Substitutions in a nanobody designed against YgiN

Target, the bacterial quinol monooxygenase YgiN: MGRVVIACYAPRAGREEELHHLAREHVPRLRAEGLVTGREPIISVATDGTVVEVFEWVSEAAIAAAHESAAVRAMWDEFERVSTYVPIGSLTEAARLFSEFAPLPSVSATPPPGHE

Starting nanobody (VHH): QVQLQESGGGLVQAGGSLRLSCAASGTISFNYIMGWYRQAPGKERELVASITSNGITDYADSVKGRFTISRDNAKNTVYLQMNSLKPEDTAVYYCAVTKVYPGYPDPKPDYWGQGTQVTVSS

In silico complex, binder last:
Amino acid sequence: MGRVVIACYAPRAGREEELHHLAREHVPRLRAEGLVTGREPIISVATDGTVVEVFEWVSEAAIAAAHESAAVRAMWDEFERVSTYVPIGSLTEAARLFSEFAPLPSVSATPPPGHE
Amino acid sequence: QVQLQESGGGLVQAGGSLRLSCAASGTISFNYIMGWYRQAPGKERELVASITSNGITDYADSVKGRFTISRDNAKNTVYLQMNSLKPEDTAVYYCAVTKVYPGYPDPKPDYWGQGTQVTVSS
């Protein structure tokens, strides 16, 4: 029924922060269209700067409906301007027994206290 | 809005080589996959090889190690170098362009060429 996907976005040079912003907005904007489940996405960054997003479509039909939505297509046009799409298997991390990524940077102005 | 023109097909002896070319006219976005499909008589059309705009390739198992896909972004042209050809490679070869979207690329190509015949004789 639901479809969990891994999408990888390689930022174009100089567009990393724009890509990060779009990645944070992606699932919320799909959710506004009723296209994804209530599961929160996991958004991370590979060592080469590629953004890795794991999220869940409500169904295969929702993926098709996304292609028909003017709002979703406009958002995806923004992604196209700032990134290219790469397969998860092309990442160095994907060749390891466990694929480990850094979390997408917080927009918080204050560092978290948890490093103690 | 994209037109595709294949060339390079023909008749070749088993063990021989051919190089197919596909020139695209019109606007291709940065997030397209270009590829080659083939269809033998009585069989379904199958993916042979594909290449993304940033050079990531994929191959059907039956052609790995024998075929190489490449592209020239300046010319909007994709190539298929076919080495060590076998009679089972006989088919009409089609160039195709597939739009890619975040999260689930549509496996169905959006644009197709006219096809070029490849015939491999024993």

The site examined on the target comprised helix residues such as His67, Trp76, Asp77 and Glu80, strand residues such as Tyr9, Trp57, Thr84 and Tyr85, and the loop residues Arg12, Val86 and Pro87. All structures and outcomes came from a prediction model, not from measurement, and real binding may differ. Residues were numbered sequentially along each chain, without an antibody numbering scheme. Every substitution was in the nanobody, and each candidate was built from and compared with the working design, the best up to that point. The starting nanobody could not be placed reliably on the target.

1. Phe30Gly/Val100Ala/Tyr101Ile left predicted affinity about the same. Side chains became smaller in CDR1 (position 30) and CDR3 (100 and 101), but the binding position remained uncertain, so no contacts could be compared. The starting sequence stayed as the working design.

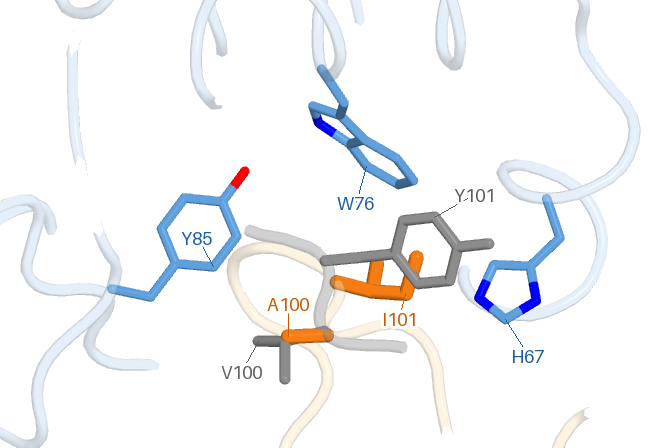
Tyr101Ile and Val100Ala are shown with target His67, Trp76 and Tyr85, with old side chains in gray, new ones in orange and target residues in blue. Here and below, any dashes link polar atoms that lie close in one sampled model; a bond that most other predictions lack is treated as absent in the text.

2. Phe30Trp/Asn31Ser/Tyr101Lys was predicted to impair binding. It enlarged an aromatic ring and shortened a polar side chain in CDR1, and added a positive charge to CDR3. With neither sequence reliably placed, contacts could not explain the decline, and the candidate was dropped.

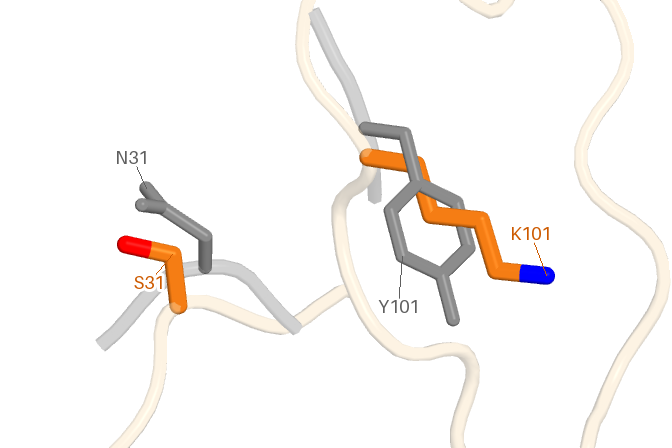
Asn31Ser and Tyr101Lys are shown with the old binder laid onto the new pose and no target residue near enough to draw.

3. Tyr104Asp, in CDR3, produced a large predicted gain and became the working design. The nanobody now took up a defined position, with Asp104 hydrogen bonded to target His67. A short carboxylate is a good partner for a histidine ring, and this pairing may have anchored the loop. Nearby, the nanobody's Pro102 lay against target Tyr9, Trp76, Phe79 and Tyr85, while its Asn31 hydrogen bonded to target Glu80 and the backbone of Ser83 and Tyr85.

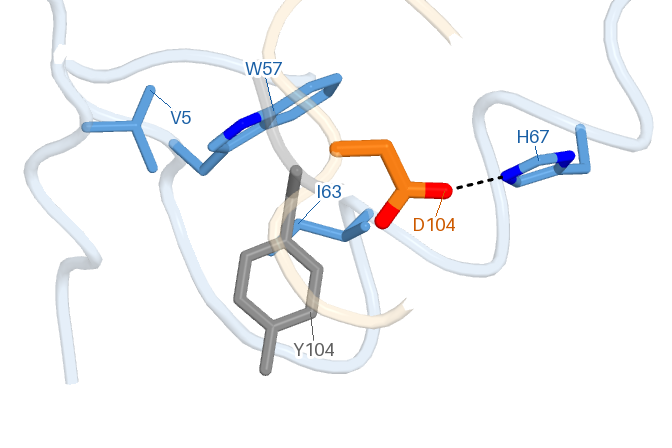
Tyr104Asp is shown with target Val5, Trp57, Ile63 and His67.

4. With Phe30Arg, computed binding hardly changed. Phe30 had only grazed target Glu80, whereas Arg30 rested against Glu80 and Arg12 and used its backbone to hydrogen bond to Glu80. The nanobody's Lys99 was also no longer near target Arg73. However, Arg30 brought a positive charge close to that of Arg12, which may have offset these benefits. The substitution was not kept at this stage.

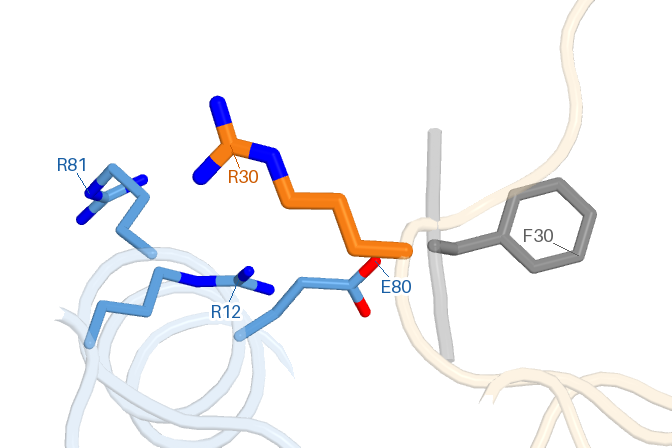
Phe30Arg is shown with target Arg12, Glu80 and Arg81.

5. Predicted affinity fell sharply with Asn31Ser/Tyr101Arg/Asp104Tyr, and the defined placement disappeared. The candidate altered Asn31 with its hydrogen bonds, and Tyr101, which had lain against target His67 and Trp76. It also reversed the substitution that had first settled the complex, a plausible cause of the loss, though not one isolated here.

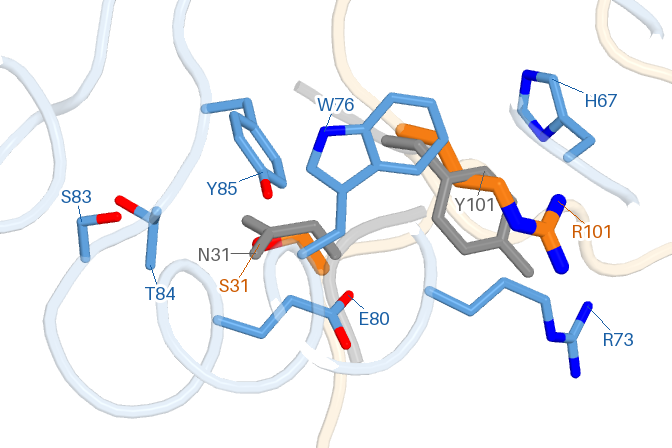
Asn31Ser and Tyr101Arg are shown with target His67, Trp76, Glu80, Ser83, Thr84 and Tyr85.

6. Ser29Lys/Val100Phe/Pro102Phe/Asp104Ser gave a large predicted loss, with no dependable model of the complex. Ser29 had made little contact, but Val100 had rested on target Tyr85 and Pro102 within the target's aromatic cluster. Two phenyl rings may have been too bulky there, and Ser104 lacked the carboxylate that had engaged His67. The working design was unchanged.

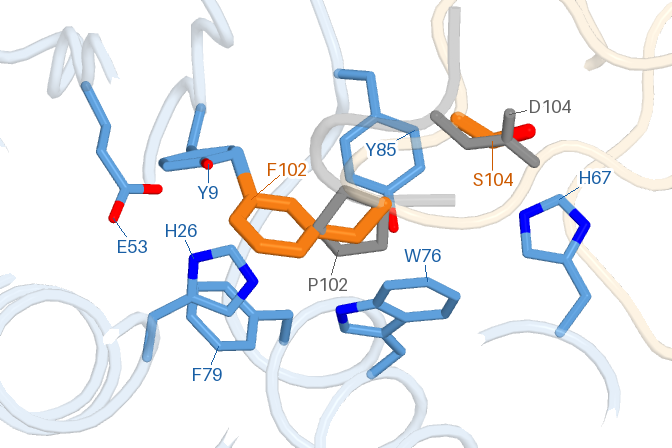
Pro102Phe and Asp104Ser are shown with target Tyr9, His67, Trp76, Phe79 and Tyr85.

7. Computed binding went up with Ser29Gly/Phe30Arg/Tyr101Val, which became the working design. Gly29, like the serine, only brushed target Glu80. Arg30 again lay beside Arg12 and formed hydrogen bonds with Glu80, while Val101 kept the tyrosine's contacts with His67 and Trp76 using less bulk. Asp104 gained contact with target Ile63 as Pro105 lost it, and the nanobody's Lys99 and Asp106 no longer sat near the like charges of target Arg73 and Glu60. Since Phe30Arg alone had been neutral, the gain presumably required at least one of the other substitutions.

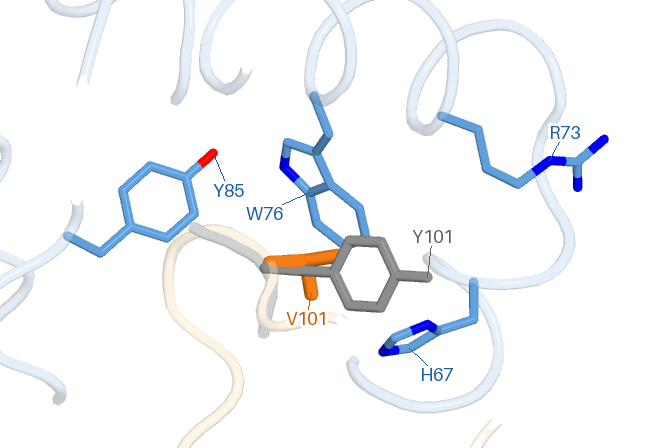
Tyr101Val is shown with target His67, Arg73, Trp76 and Tyr85.

8. For Asn54Val/Ile56Tyr/Lys99Arg/Val100Ala, predicted affinity was higher, and all four substitutions were carried forward. In CDR2, Val54 traded a hydrogen bond to the backbone of target Tyr85 for packing against Thr84, and Tyr56 extended the isoleucine's contact with Pro87 to Val86 and Ser90. In CDR3, Lys99 had lacked a stable partner, whereas Arg99 formed salt bridges with target Asp77 and Glu80. Ala100 retained only slight contact with Tyr85, and Asn31 gave up its hydrogen bond to Glu80. The charge pairing and broader CDR2 packing probably outweighed these losses, although neither was tested alone.

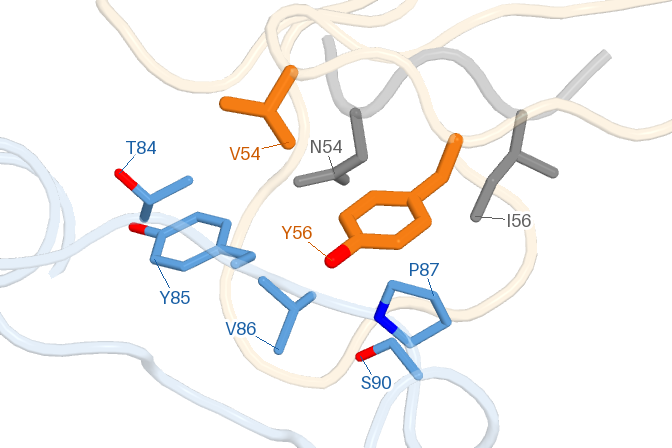
Ile56Tyr and Asn54Val are shown with target Thr84, Tyr85, Val86, Pro87 and Ser90.

9. Gly29Ala/Tyr56Trp/Val101Tyr/Gly103Tyr lowered predicted affinity greatly and left the nanobody without a reliable position. The backbone of Gly103 had hydrogen bonded to target Trp57, a close approach that may have left little room for a ring. Tyr101 had been compatible with a defined complex earlier, so it seemed a less likely cause, but all four residues had grown and their effects could not be separated.

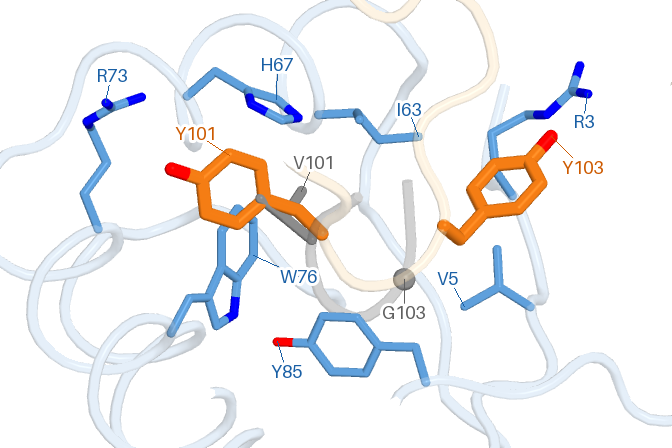
Gly103Tyr and Val101Tyr are shown with target Val5, Ile63, His67, Trp76 and Tyr85.

10. A large predicted loss followed Ile28His/Arg30Lys/Tyr56Trp/Asp104Gly. Position 28 had no lasting contact before or after. Lys30 remained near the positive charge of target Arg12 but lacked the arginine's packing and its hydrogen bonds with Glu80. Trp56 kept contact with Pro87 and Ser90 but not Val86, and Gly104 lost the bond to His67, only skimming Trp57 and Ile63. Pro105 regained contact with Ile63, while Asn31 and Pro102 left target Thr84 and Phe79, respectively. The interface had thinned across all three loops.

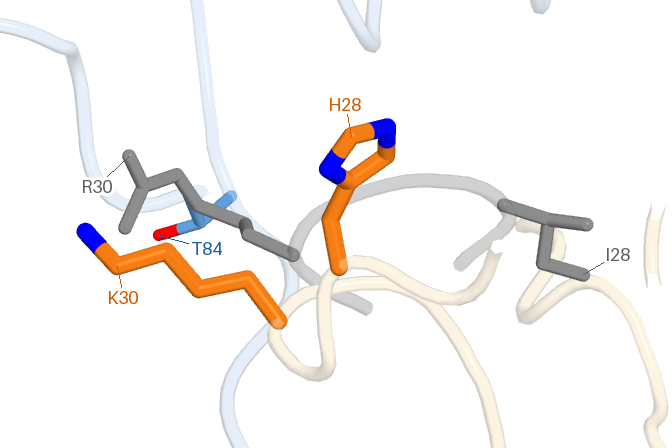
Arg30Lys and Ile28His are shown with target Thr84, with the old binder laid onto the new pose.

11. Gly29Glu/Asn31Tyr/Tyr56His/Gly103Tyr was predicted to impair binding severely, and no trustworthy placement emerged. It put an acid at a position that had bordered target Glu80, removed the amide that had bonded to the backbone of Ser83 and Tyr85, and shrank the ring covering Pro87. Asp104 was still present, so, as in candidate 9, it did not suffice to hold a sequence containing Tyr103 in place.

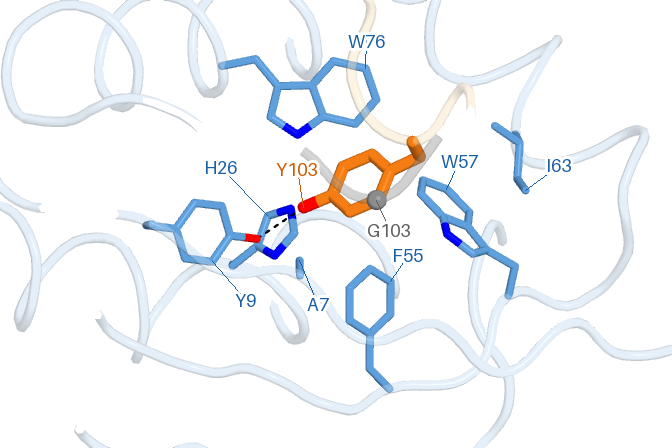
Gly103Tyr is shown with target Ala7, Tyr9, His26, Phe55 and Trp57.

12. With Ile28Val/Arg99Gly/Val101Leu/Asp104Gly, computed binding went down steeply and the placement became uncertain. The glycines removed the side chains that had paired with target Asp77, Glu80 and His67. That seemed a likelier explanation than the conservative changes at position 28, which had made no stable contact, and position 101.

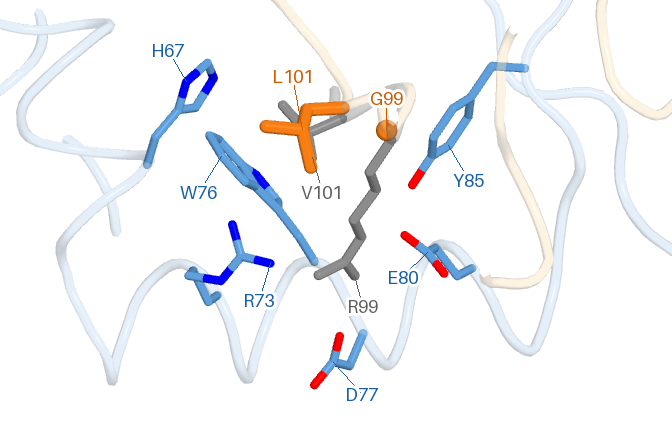
Val101Leu and Arg99Gly are shown with target His67, Trp76, Asp77 and Glu80.

13. Predicted affinity was much lower for Val54Ala/Ala100Gly/Asp104Tyr, although the complex stayed defined. Ala54 scarcely reached target Thr84, and Gly100, like the alanine, only grazed Tyr85. Tyr104 lay against Ile63 and His67 without the aspartate's hydrogen bond. Together with candidate 3, this suggested that packing on His67 was a poor replacement for polar pairing, though the smaller residues may also have contributed.

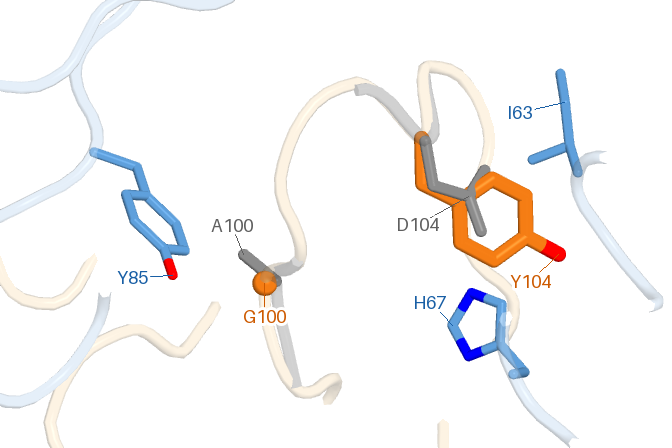
Asp104Tyr and Ala100Gly are shown with target Ile63, His67 and Tyr85.

14. Asn31Asp/Gly103Ser/Asp104Glu caused a large predicted loss. Asp31 gained a salt bridge with target Arg12 and a hydrogen bond to Thr84, but sat near the negative Glu80 and lost the bonds to the backbone of Ser83 and Tyr85. Ser103 kept the backbone bond to Trp57 and added one to His67, while the longer Glu104 touched only Ile63. Arg30 lost its packing on Arg12 and its bond to the Glu80 backbone, and Val101 left His67. The new polar contacts apparently did not compensate for those displaced.

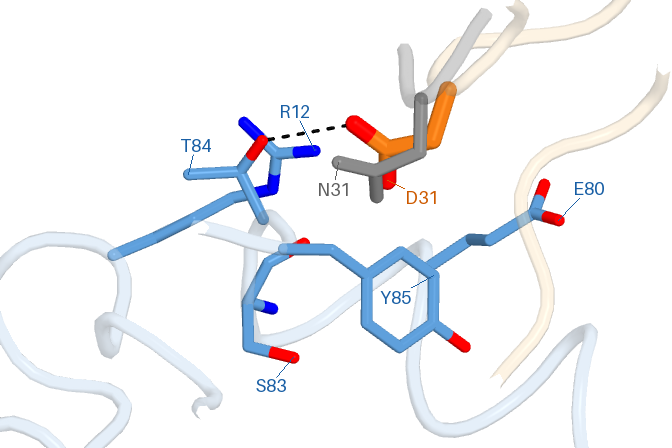
Asn31Asp is shown with target Arg12, Glu80, Ser83, Thr84 and Tyr85.

15. Computed binding dropped markedly with Gly29Ala/Gly103Tyr/Asp104Glu, and the nanobody could not be positioned with confidence. Gly29 had been peripheral, whereas Gly103 and Asp104 had bonded to target Trp57 and His67. Lengthening both may have crowded this stretch of CDR3, even though the negative charge was preserved.

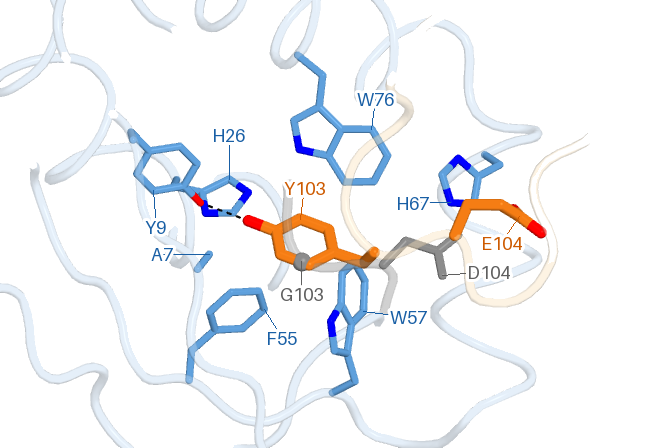
Gly103Tyr and Asp104Glu are shown with target Tyr9, Phe55, Trp57, His67 and Trp76.

16. Arg30Gln/Asn31Phe/Arg99Asn/Gly103Trp led to a steep fall in predicted affinity and an unresolved placement. It removed both arginines that had engaged target Glu80, replaced the hydrogen-bonding Asn31 with a nonpolar ring, and put the largest side chain at position 103. Any of these could have contributed.

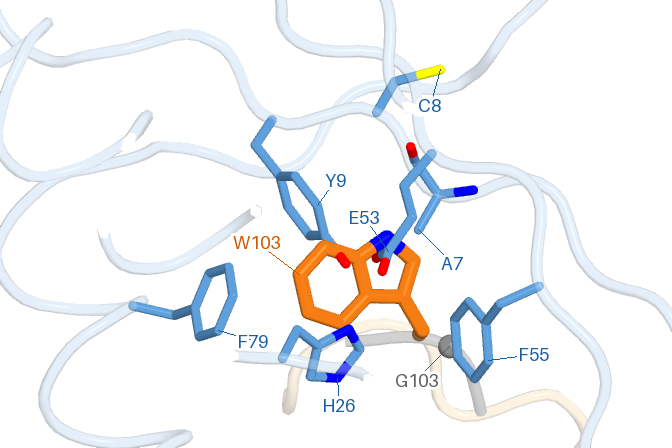
Gly103Trp is shown with target Ala7, Tyr9, His26, Phe55 and Phe79, with the variant laid onto the earlier design's pose.

17. Predicted affinity fell greatly with Arg99Asn/Pro102Trp/Gly103Val. The neutral Asn99 lost the salt bridges to target Asp77 and Glu80. Trp102 lay against His67, Trp76 and Asp77, away from the proline's partners Tyr9, Phe79 and Tyr85. Val103 packed against Tyr9, His26, Phe55 and Tyr85 but lost the backbone bond to Trp57, and Val101 shifted from His67 to Tyr85. In CDR1, Arg30 and Asn31 lost bonds to the target's backbone, although Asn31 gained contacts with Glu80 and Thr84. The rearranged packing seemingly could not make up for the lost polar interactions.

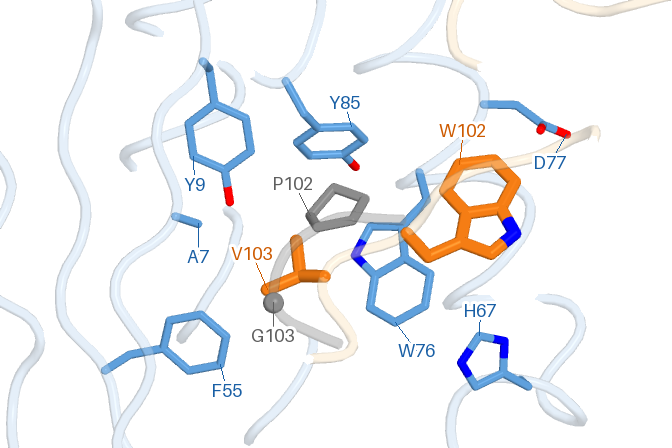
Pro102Trp and Gly103Val are shown with target Tyr9, Phe55, His67, Trp76, Asp77 and Tyr85.

The best design overall was candidate 8, which differed from the start by Ser29Gly/Phe30Arg/Asn54Val/Ile56Tyr/Lys99Arg/Val100Ala/Tyr101Val/Tyr104Asp. Its predicted affinity was far higher, and its interface was modelled with confidence.

Final nanobody: QVQLQESGGGLVQAGGSLRLSCAASGTIGRNYIMGWYRQAPGKERELVASITSVGYTDYADSVKGRFTISRDNAKNTVYLQMNSLKPEDTAVYYCAVTRAVPGDPDPKPDYWGQGTQVTVSS

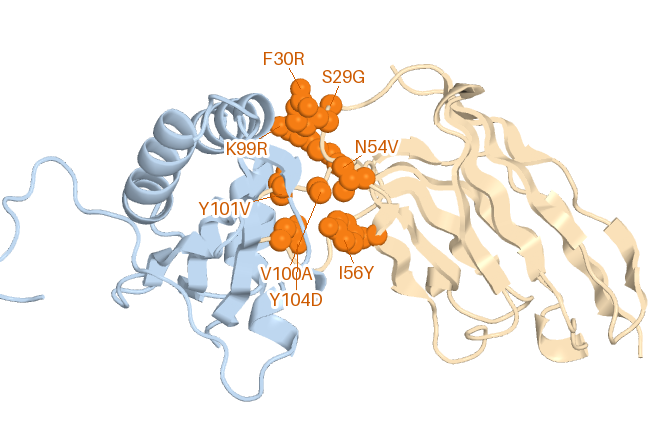
The whole final complex is shown with the target in pale blue, the nanobody in pale orange and the side chains that differ from the start as orange spheres.

Against YgiN, the predictions favored a compact CDR3 flanked by charged residues. The clearest preference was for a short acid at nanobody position 104, hydrogen bonded to target His67, the only gain traced to a single substitution. Evidence for the rest came from combined changes. The preferred CDR3 had Arg99 paired with target Asp77 and Glu80, Val101 against His67 and Trp76, Pro102 in the aromatic cluster, Gly103 bonded through its backbone to Trp57, and Pro105 against Val5. In CDR1, Asn31 supplied a neutral amide for the backbone of target Ser83 and Tyr85, and Arg30 engaged Glu80, though it brought no gain alone. In CDR2, the predictions favored the nonpolar Val54 on target Thr84 and the aromatic Tyr56 across Val86, Pro87 and Ser90. They argued against replacing the nanobody's Asp104 or Asn31, removing the charge at 99, placing large rings at 102 or adding a side chain at 103, since every candidate that did so lost predicted affinity.